# Mutating a minibinder against Bacillus phospholipase C

Target, phospholipase C from Bacillus: MKNAFFYLGLSLHYLGDVNQPMHAANFTNISYPFGFHSKYENFVDTVKDNYRVTDGNGYWNWQSVNPEDWVHASAIAAKTDFPSIVNSKTKGWFMKAAVSQDSADKWRTEVTPVTGKRLIEAQRITAGYIHLWFDTYVNHQ

Starting binder, 75 residues: QNPRLYSLIAAVKRILRRTDLSPKSKALLRRILRKLRKIDGEDPKGRMEIMEEVMPIMKELYAEMQKEAAEAAAQ

A model of the two together, with the target as the first chain:
């Protein structure tokens, strides 16, 4: 059981990257507006501990044991959420944040609910995959 | 201080030093940099007005840089 949680921690790092909507949508640090990708990731680091799944019940049911299906589904969900993080409203606030703390607060507040959702889903998808792996390959009769 | 403003200015300067930019992209970057440098002399309302002027120029720059990248990839 200890190895399963260590492996879960490593897989969360990997699946966190593919669950990041800007990565899934190929929105880079030189995309319009410049620097939004980096500042969003810095913001995520400041709030991620608020969304830690700590109860051990973060498993998610998947219909497939193929890891490519898990990664693909995660990328699709992140792409679907991308417009909730990067849109005309948040881009405008990000640009104005260079001279306005109120604008900085507004884009961070706007993206917080979807960011929390993606952080929780990334953890639950990873935990669900590890649990399915144990059920399939370790507990198999 | 305005660490977010200086971070943006530094990013614009870094991009401007690239040797693979078209003259149009460089001109847009220089326009942006000139406007950003004026912000320190303004009150909060004036700073916001300058940023509102910069935003469409930044959007045009991004469109130009994407066109250049697409043309380079086609060669």
């Amino acid at each position: 059981m200890k190895n399963a949680f260590f492996y879960l921690g490593l897989s969360l790092h990997y699946l966190g990257d593919v669950n990041q909507p800007m990565h899934a949508a190929n929105f880079t640090n030189i995309s319009y507006p410049f620097g939004f990708h980096s500042k969003y990731e810095n913001f995520v680091d400041t709030v991620k501990d608020n969304y830690r799944v700590t109860d051990g019940n973060g498993y998610w049911n998947w219909q497939s044991v193929n890891p490519e299906d898990w990664v693909h589904a995660s990328a699709i969900a992140a792409k679907t959420d991308f417009p909730s993080i990067v849109n005309s409203k948040t881009k405008g606030w990000f640009m104005k944040a260079a001279v306005s703390q109120d604008s900085a607060d507004k884009w961070r507040t706007e993206v917080t609910p979807v960011t929390g959702k993606r952080l929780i889903e990334a953890q639950r998808i990873t935990a669900g995959y590890i649990h399915l792996w144990f059920d399939t390959y370790v507990n198999h009769q | 201080q305005n660490p977010r403003l200086y971070s943006l200015i530094a990013a614009v300067k870094r991009i401007l030093r690239r040797t693979d930019l078209s003259p149009k992209s460089k001109a847009l970057l220089r326009r942006i940099l000139r406007k950003l440098r004026k912000i320190d002399g303004e009150d909060p309302k004036g700073r916001m007005e300058i940023m509102e002027e910069v935003m469409p120029i930044m959007k045009e720059l991004y469109a130009e840089m994407q066109k250049e990248a697409a043309e380079a990839a086609a060669q």

The target site combines a loop, N29 to G35, with nearby K39 and a largely helical stretch from G92 to R108. The binder meets it mainly with helices 1 and 3. All structures and outcomes here come from computer prediction, with nothing measured in an assay.

Each candidate is compared with the parent, the best design so far. Mutations are always in the binder.

## M55L and L61N

Do M55L and L61N improve or worsen predicted binding?

Result: They worsen it. In the parent's helix 3, M55 rests against target M95 and K96, and L61 against target F34. The candidate cannot be placed reliably. Polar asparagine may suit the phenyl ring poorly, but the branched leucine at 55 could also be responsible.

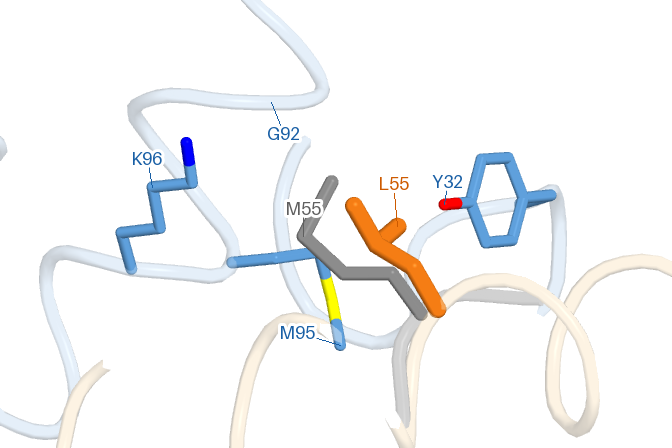
M55L overlaid on the parent near target Y32, G92, M95 and K96, with the old side chain gray, the new one orange and target residues blue. In every panel, a dashed line is a polar contact in that particular model; the description keeps to bonds found in a majority of the models.

## R14Q

Is R14Q predicted to be harmful or helpful?

Result: Neither, apparently. Arginine and glutamine at this helix 1 position both lack a lasting target contact, so the charge seems dispensable. The parent stays.

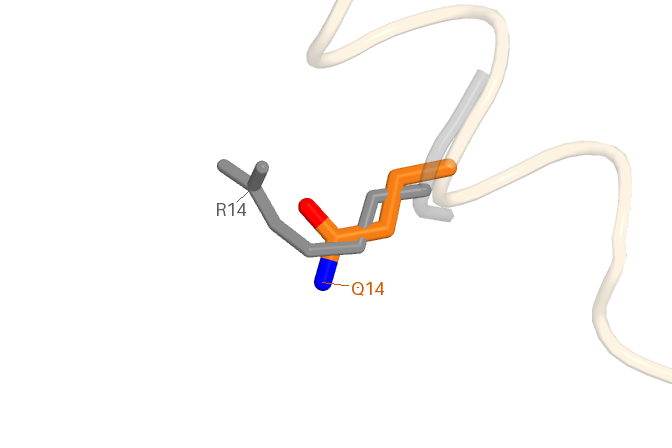
R14Q, with no target residue close enough to draw.

## R4V and L5A

Would the R4V, L5A candidate be expected to bind better or worse than the parent?

Result: Worse. In helix 1, R4 hydrogen-bonds to target Q101 and the A97 backbone and touches A98 and A104, while L5 grazes A98. The candidate's placement is uncertain. Valine cannot supply those side-chain hydrogen bonds, though shrinking L5 may also cost something.

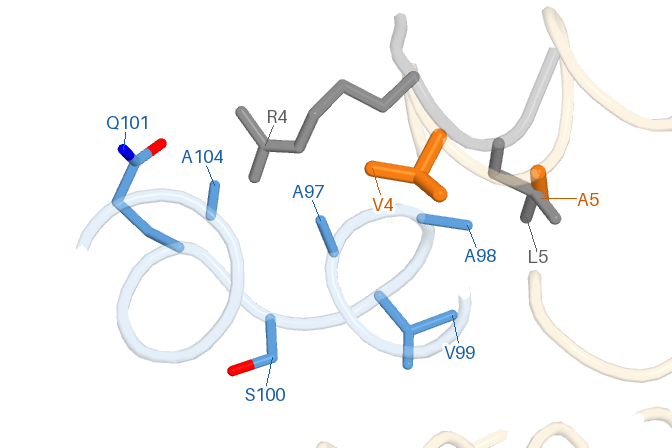
R4V and L5A overlaid on the parent near target A97, A98, Q101 and A104.

## A11D and K67R

Do A11D and K67R strengthen or weaken predicted binding?

Result: They strengthen it, and this candidate becomes the parent. Neither position 11 in helix 1 nor 67 in helix 3 holds a consistent target contact before or after. The contacts do not explain the gain, and neither mutation can take sole credit.

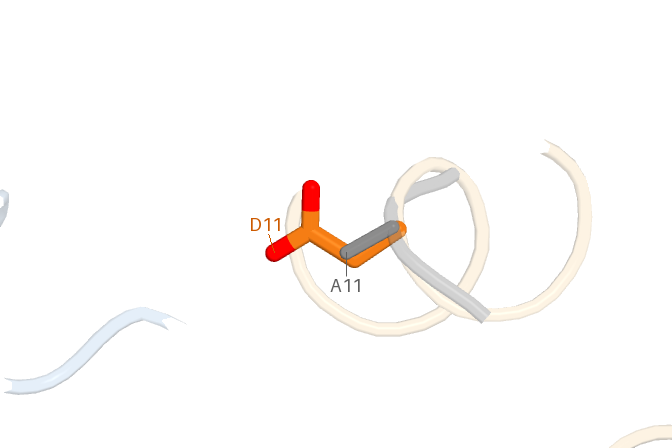
A11D, with no target residue within drawing range.

## Y62F

Does the model find Y62F harmful or helpful?

Result: Harmful, apparently. Y62 in helix 3 lies against target S31 and Y32. Phenylalanine keeps both and adds I30 and F34, but lacks the hydroxyl. A polar group on the ring may suit this loop's exposed backbone better.

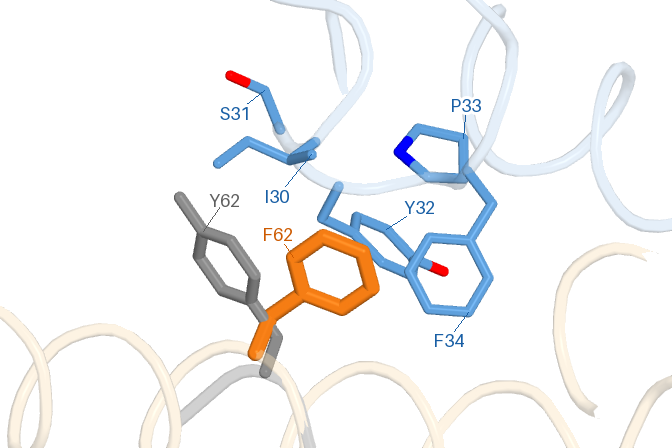
Y62F beside target I30 to F34.

## L5F and M58R

With L5F and M58R, is predicted binding better or worse than the parent's?

Result: Far worse. L5 only brushes target A98, whereas M58 in helix 3 nestles among target Y32, F34 and M95. No dependable binding arrangement emerges. A charge in that hydrophobic cluster could be costly, as could the added bulk at 5.

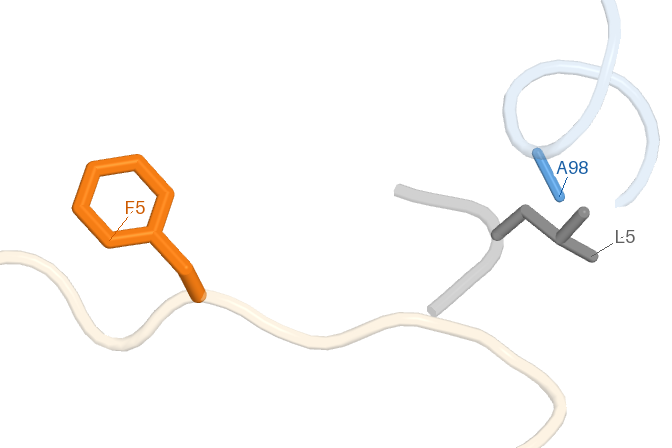
L5F overlaid on the parent near target A98.

## M48H and K59R

Do M48H and K59R improve or worsen modelled binding?

Result: They worsen it. In helix 3, M48 touches target K96 and K59 touches target Y32. The candidate has no trustworthy placement. Histidine is stiffer and more polar than methionine, and arginine has a broader tip than lysine, so either might fit less well.

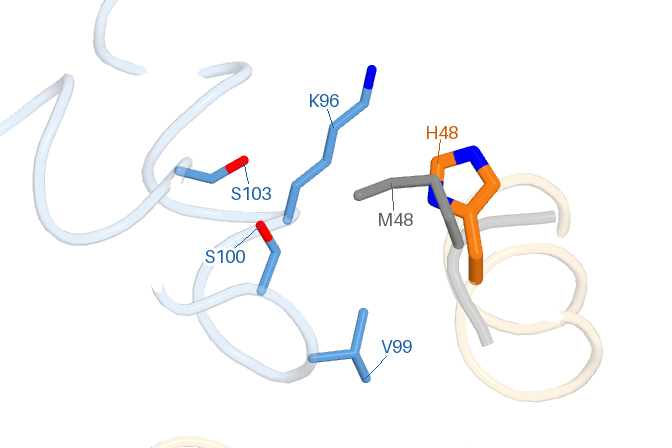
M48H near target K96, V99, S100 and S103.

## S7K and K59M

Are S7K and K59M predicted to harm or help?

Result: They appear very harmful. S7 in helix 1 just reaches target K39, and K59 leans on target Y32. The model cannot dock the candidate convincingly. Lysine at 7 might repel K39, but the lost charge at 59 is not tested separately.

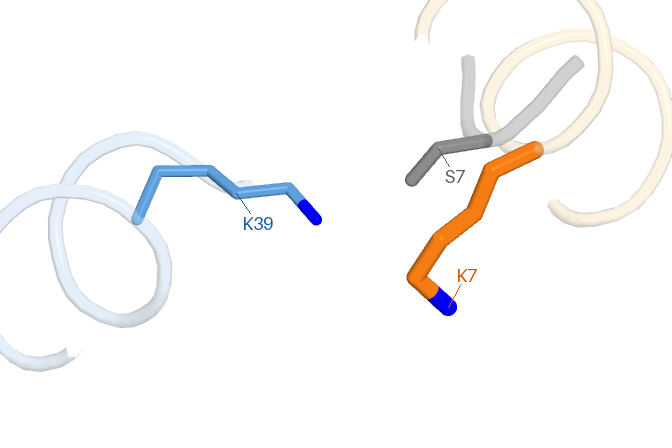
S7K overlaid on the parent near target K39.

## L8E and M55E

Should the L8E, M55E candidate bind better or worse than the parent?

Result: Far worse, by prediction. L8 in helix 1 skims target A98, and M55 covers target M95 and K96. The candidate's position is unresolved. Even with K96 nearby, two carboxylates probably make poor substitutes for hydrophobic side chains on this face.

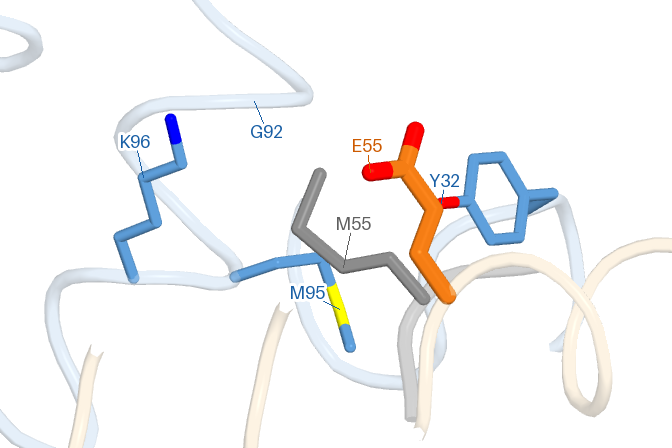
M55E overlaid on the parent near target Y32, G92, M95 and K96.

## P56V

Does P56V improve or worsen predicted binding?

Result: It improves it, and is carried forward. Neither residue keeps contact with the target, but proline disrupts helical hydrogen bonding, so valine may steady helix 3. Binder M48 now reaches target V99, and Y62 hydrogen-bonds to the backbone of target I30 and S31. K59 lets go of target Y32.

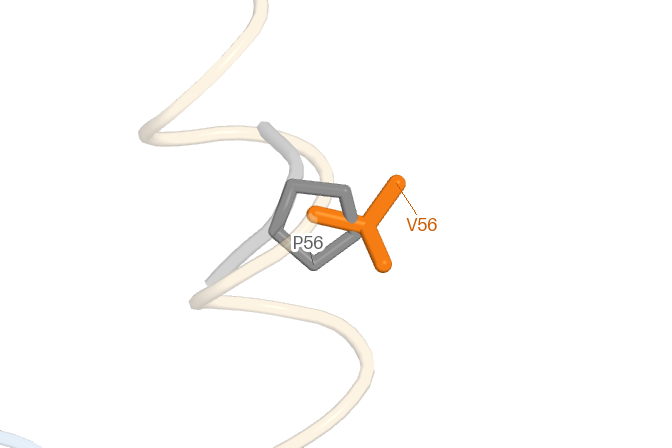
P56V, with no target residue near enough to show.

## L5S and E52W

Are L5S and E52W harmful or helpful in the model?

Result: Very harmful, apparently. L5 has only slight contact with target A98. E52 in helix 3, originally salt-bridged to target K96, merely grazes it in this parent. The candidate finds no reliable placement. Losing either leucine's hydrophobic surface or the opposite charge near K96 could matter.

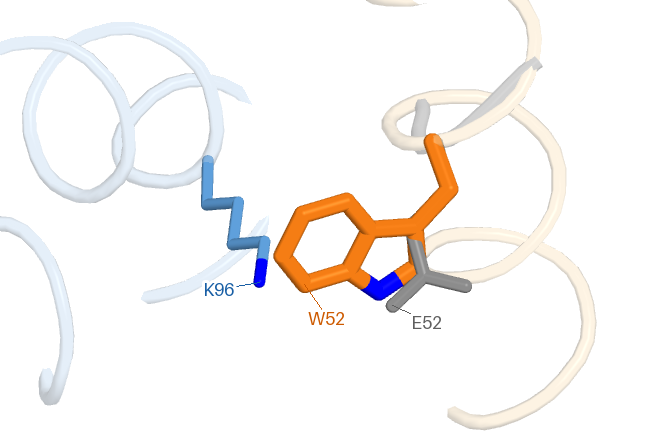
E52W overlaid on the parent near target K96.

## R4F and M58L

Would R4F with M58L be expected to bind better or worse than the parent?

Result: Worse. F4 removes a positive charge near target R108 and picks up target K39, F94, A98 and W107, but forfeits the hydrogen bonds to A97 and Q101. Binder N2 now bonds to the A97 backbone instead. L58 keeps methionine's partners, target Y32, F34 and M95. Losing arginine's bonds is a plausible cause, though leucine's shape may contribute.

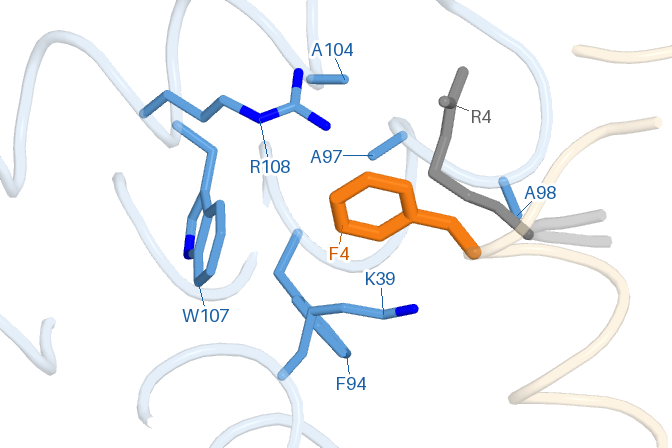
R4F among target K39, F94, A97, A98, A104, W107 and R108.

## Y62H and R67A

Do Y62H and R67A raise or lower predicted affinity?

Result: Neither; the pair looks neutral, and the parent stays. Y62 hydrogen-bonds to the backbone of target I30, S31 and F34. H62 bonds to the Y32 backbone instead and still touches S31 and Y32, while binder K59 regains Y32. Position 67 stays out of contact. This fits a preference for a polar ring at 62.

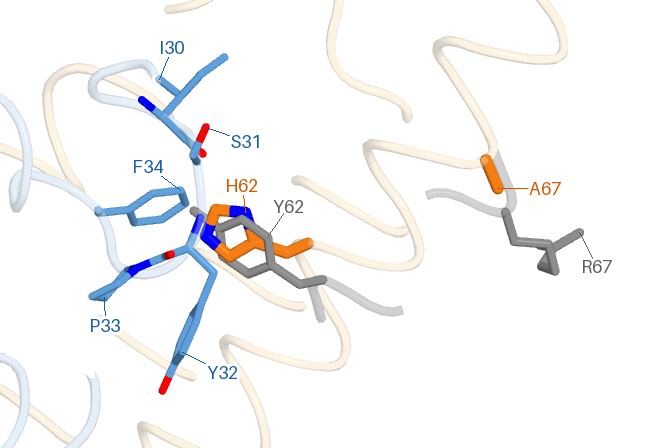
Y62H and R67A, with target I30 to F34.

## V12T

Is V12T predicted to be harmful or helpful?

Result: Very helpful, apparently, and this is the new parent. Threonine resembles valine with a hydroxyl replacing one methyl, and both touch target F34 from helix 1. Binder L29 in helix 2 now meets F34 too, M58 reaches target P33, and K59 returns to target Y32. Y62 loses its backbone hydrogen bonds. The binder may sit more snugly around the loop, though the contacts do not show why threonine causes this.

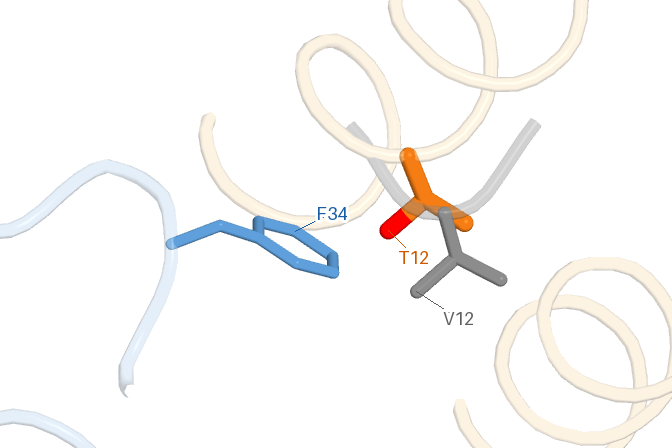
V12T beside target F34.

## I15V and K59Q

With I15V and K59Q, is modelled binding better or worse than the parent's?

Result: Worse. The smaller V15 in helix 1 still touches target F34, but Q59 loses lysine's contact with target Y32. Binder M58 loses P33 and L61 loses F34, although Y62 gains F34 and bonds to the I30 and S31 backbone. Either shorter side chain could loosen the grip on the loop.

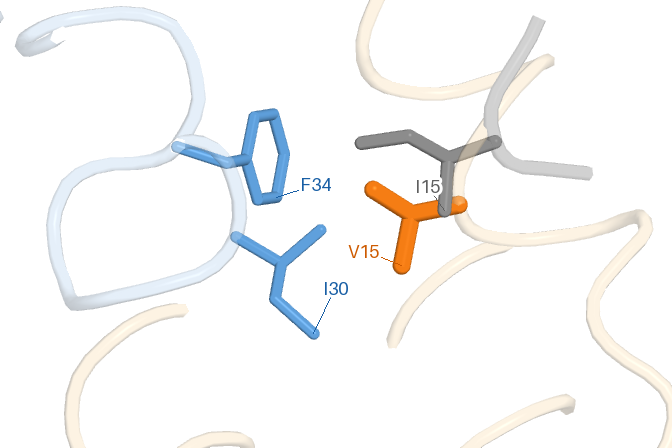
I15V near target I30 and F34.

## L5F

Does L5F alone improve or worsen predicted binding?

Result: It worsens it greatly. Phenylalanine, like leucine, only brushes target A98, but the binder moves. R4 no longer lies against target Q101 and A104, and L29 leaves target F34. Leucine may help position helix 1. L5F could therefore account for the earlier loss alongside M58R.

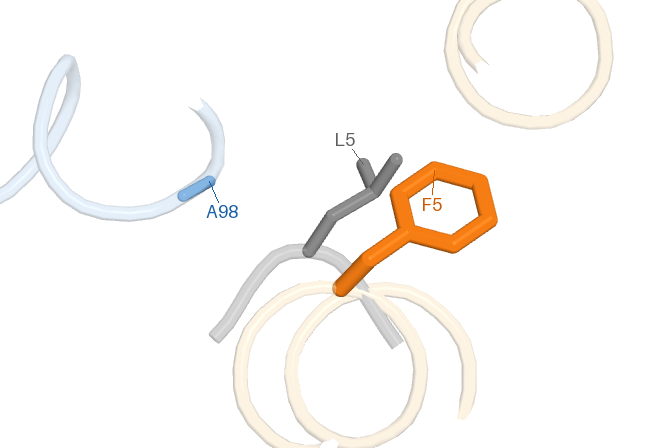
L5F beside target A98.

## S7Y

Does the model find S7Y harmful or helpful?

Result: Very harmful, apparently. S7 hydrogen-bonds to target K39 in this parent, whereas tyrosine only rests against it. Binder N2 loses its bond to the target A98 backbone, and T12 and L29 lose target F34. Y62 gains F34 and backbone bonds to I30 and S31, without rescuing the candidate. As with lysine, a large side chain here may displace helix 1.

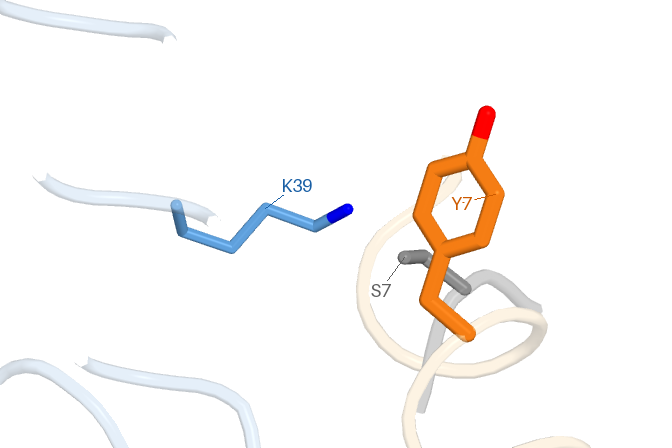
S7Y beside target K39.

## What this target wants

The best design carries A11D, V12T, P56V and K67R. It has a confidently modelled interface and is predicted to bind far better than the start.

Final binder: QNPRLYSLIADTKRILRRTDLSPKSKALLRRILRKLRKIDGEDPKGRMEIMEEVMVIMKELYAEMQREAAEAAAQ

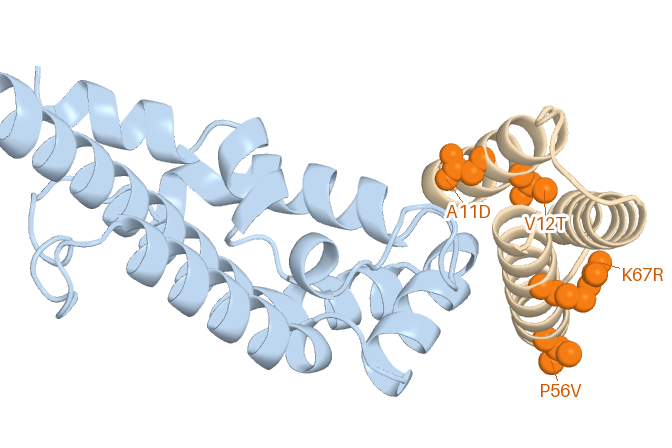
The final complex, with the target pale blue, the binder pale orange and the mutated side chains as orange spheres.

The predictions favor a mostly hydrophobic collar around target F34, formed by binder L8, I15, L29, M58 and L61 together with T12 and D11. Binder M58, K59 and Y62 cover target Y32. Binder I39, R47, M48, M51 and M55 supply long or nonpolar side chains to the patch at target M95, K96, A98 and V99.

Polar partners complete the modelled interface. Binder R4 hydrogen-bonds to target A97 and Q101, and E52 pairs with target K96. At target K39, S7 makes a hydrogen bond and D11 forms a salt bridge that was not evident when it was introduced.

The predictions also favor threonine at 12, valine over proline at 56 and a polar ring at 62. They argue against phenylalanine at 5 and bulk at 7. On evidence from paired mutations only, they discourage shrinking L5, replacing R4 or K59, and adding charge to the hydrophobic face.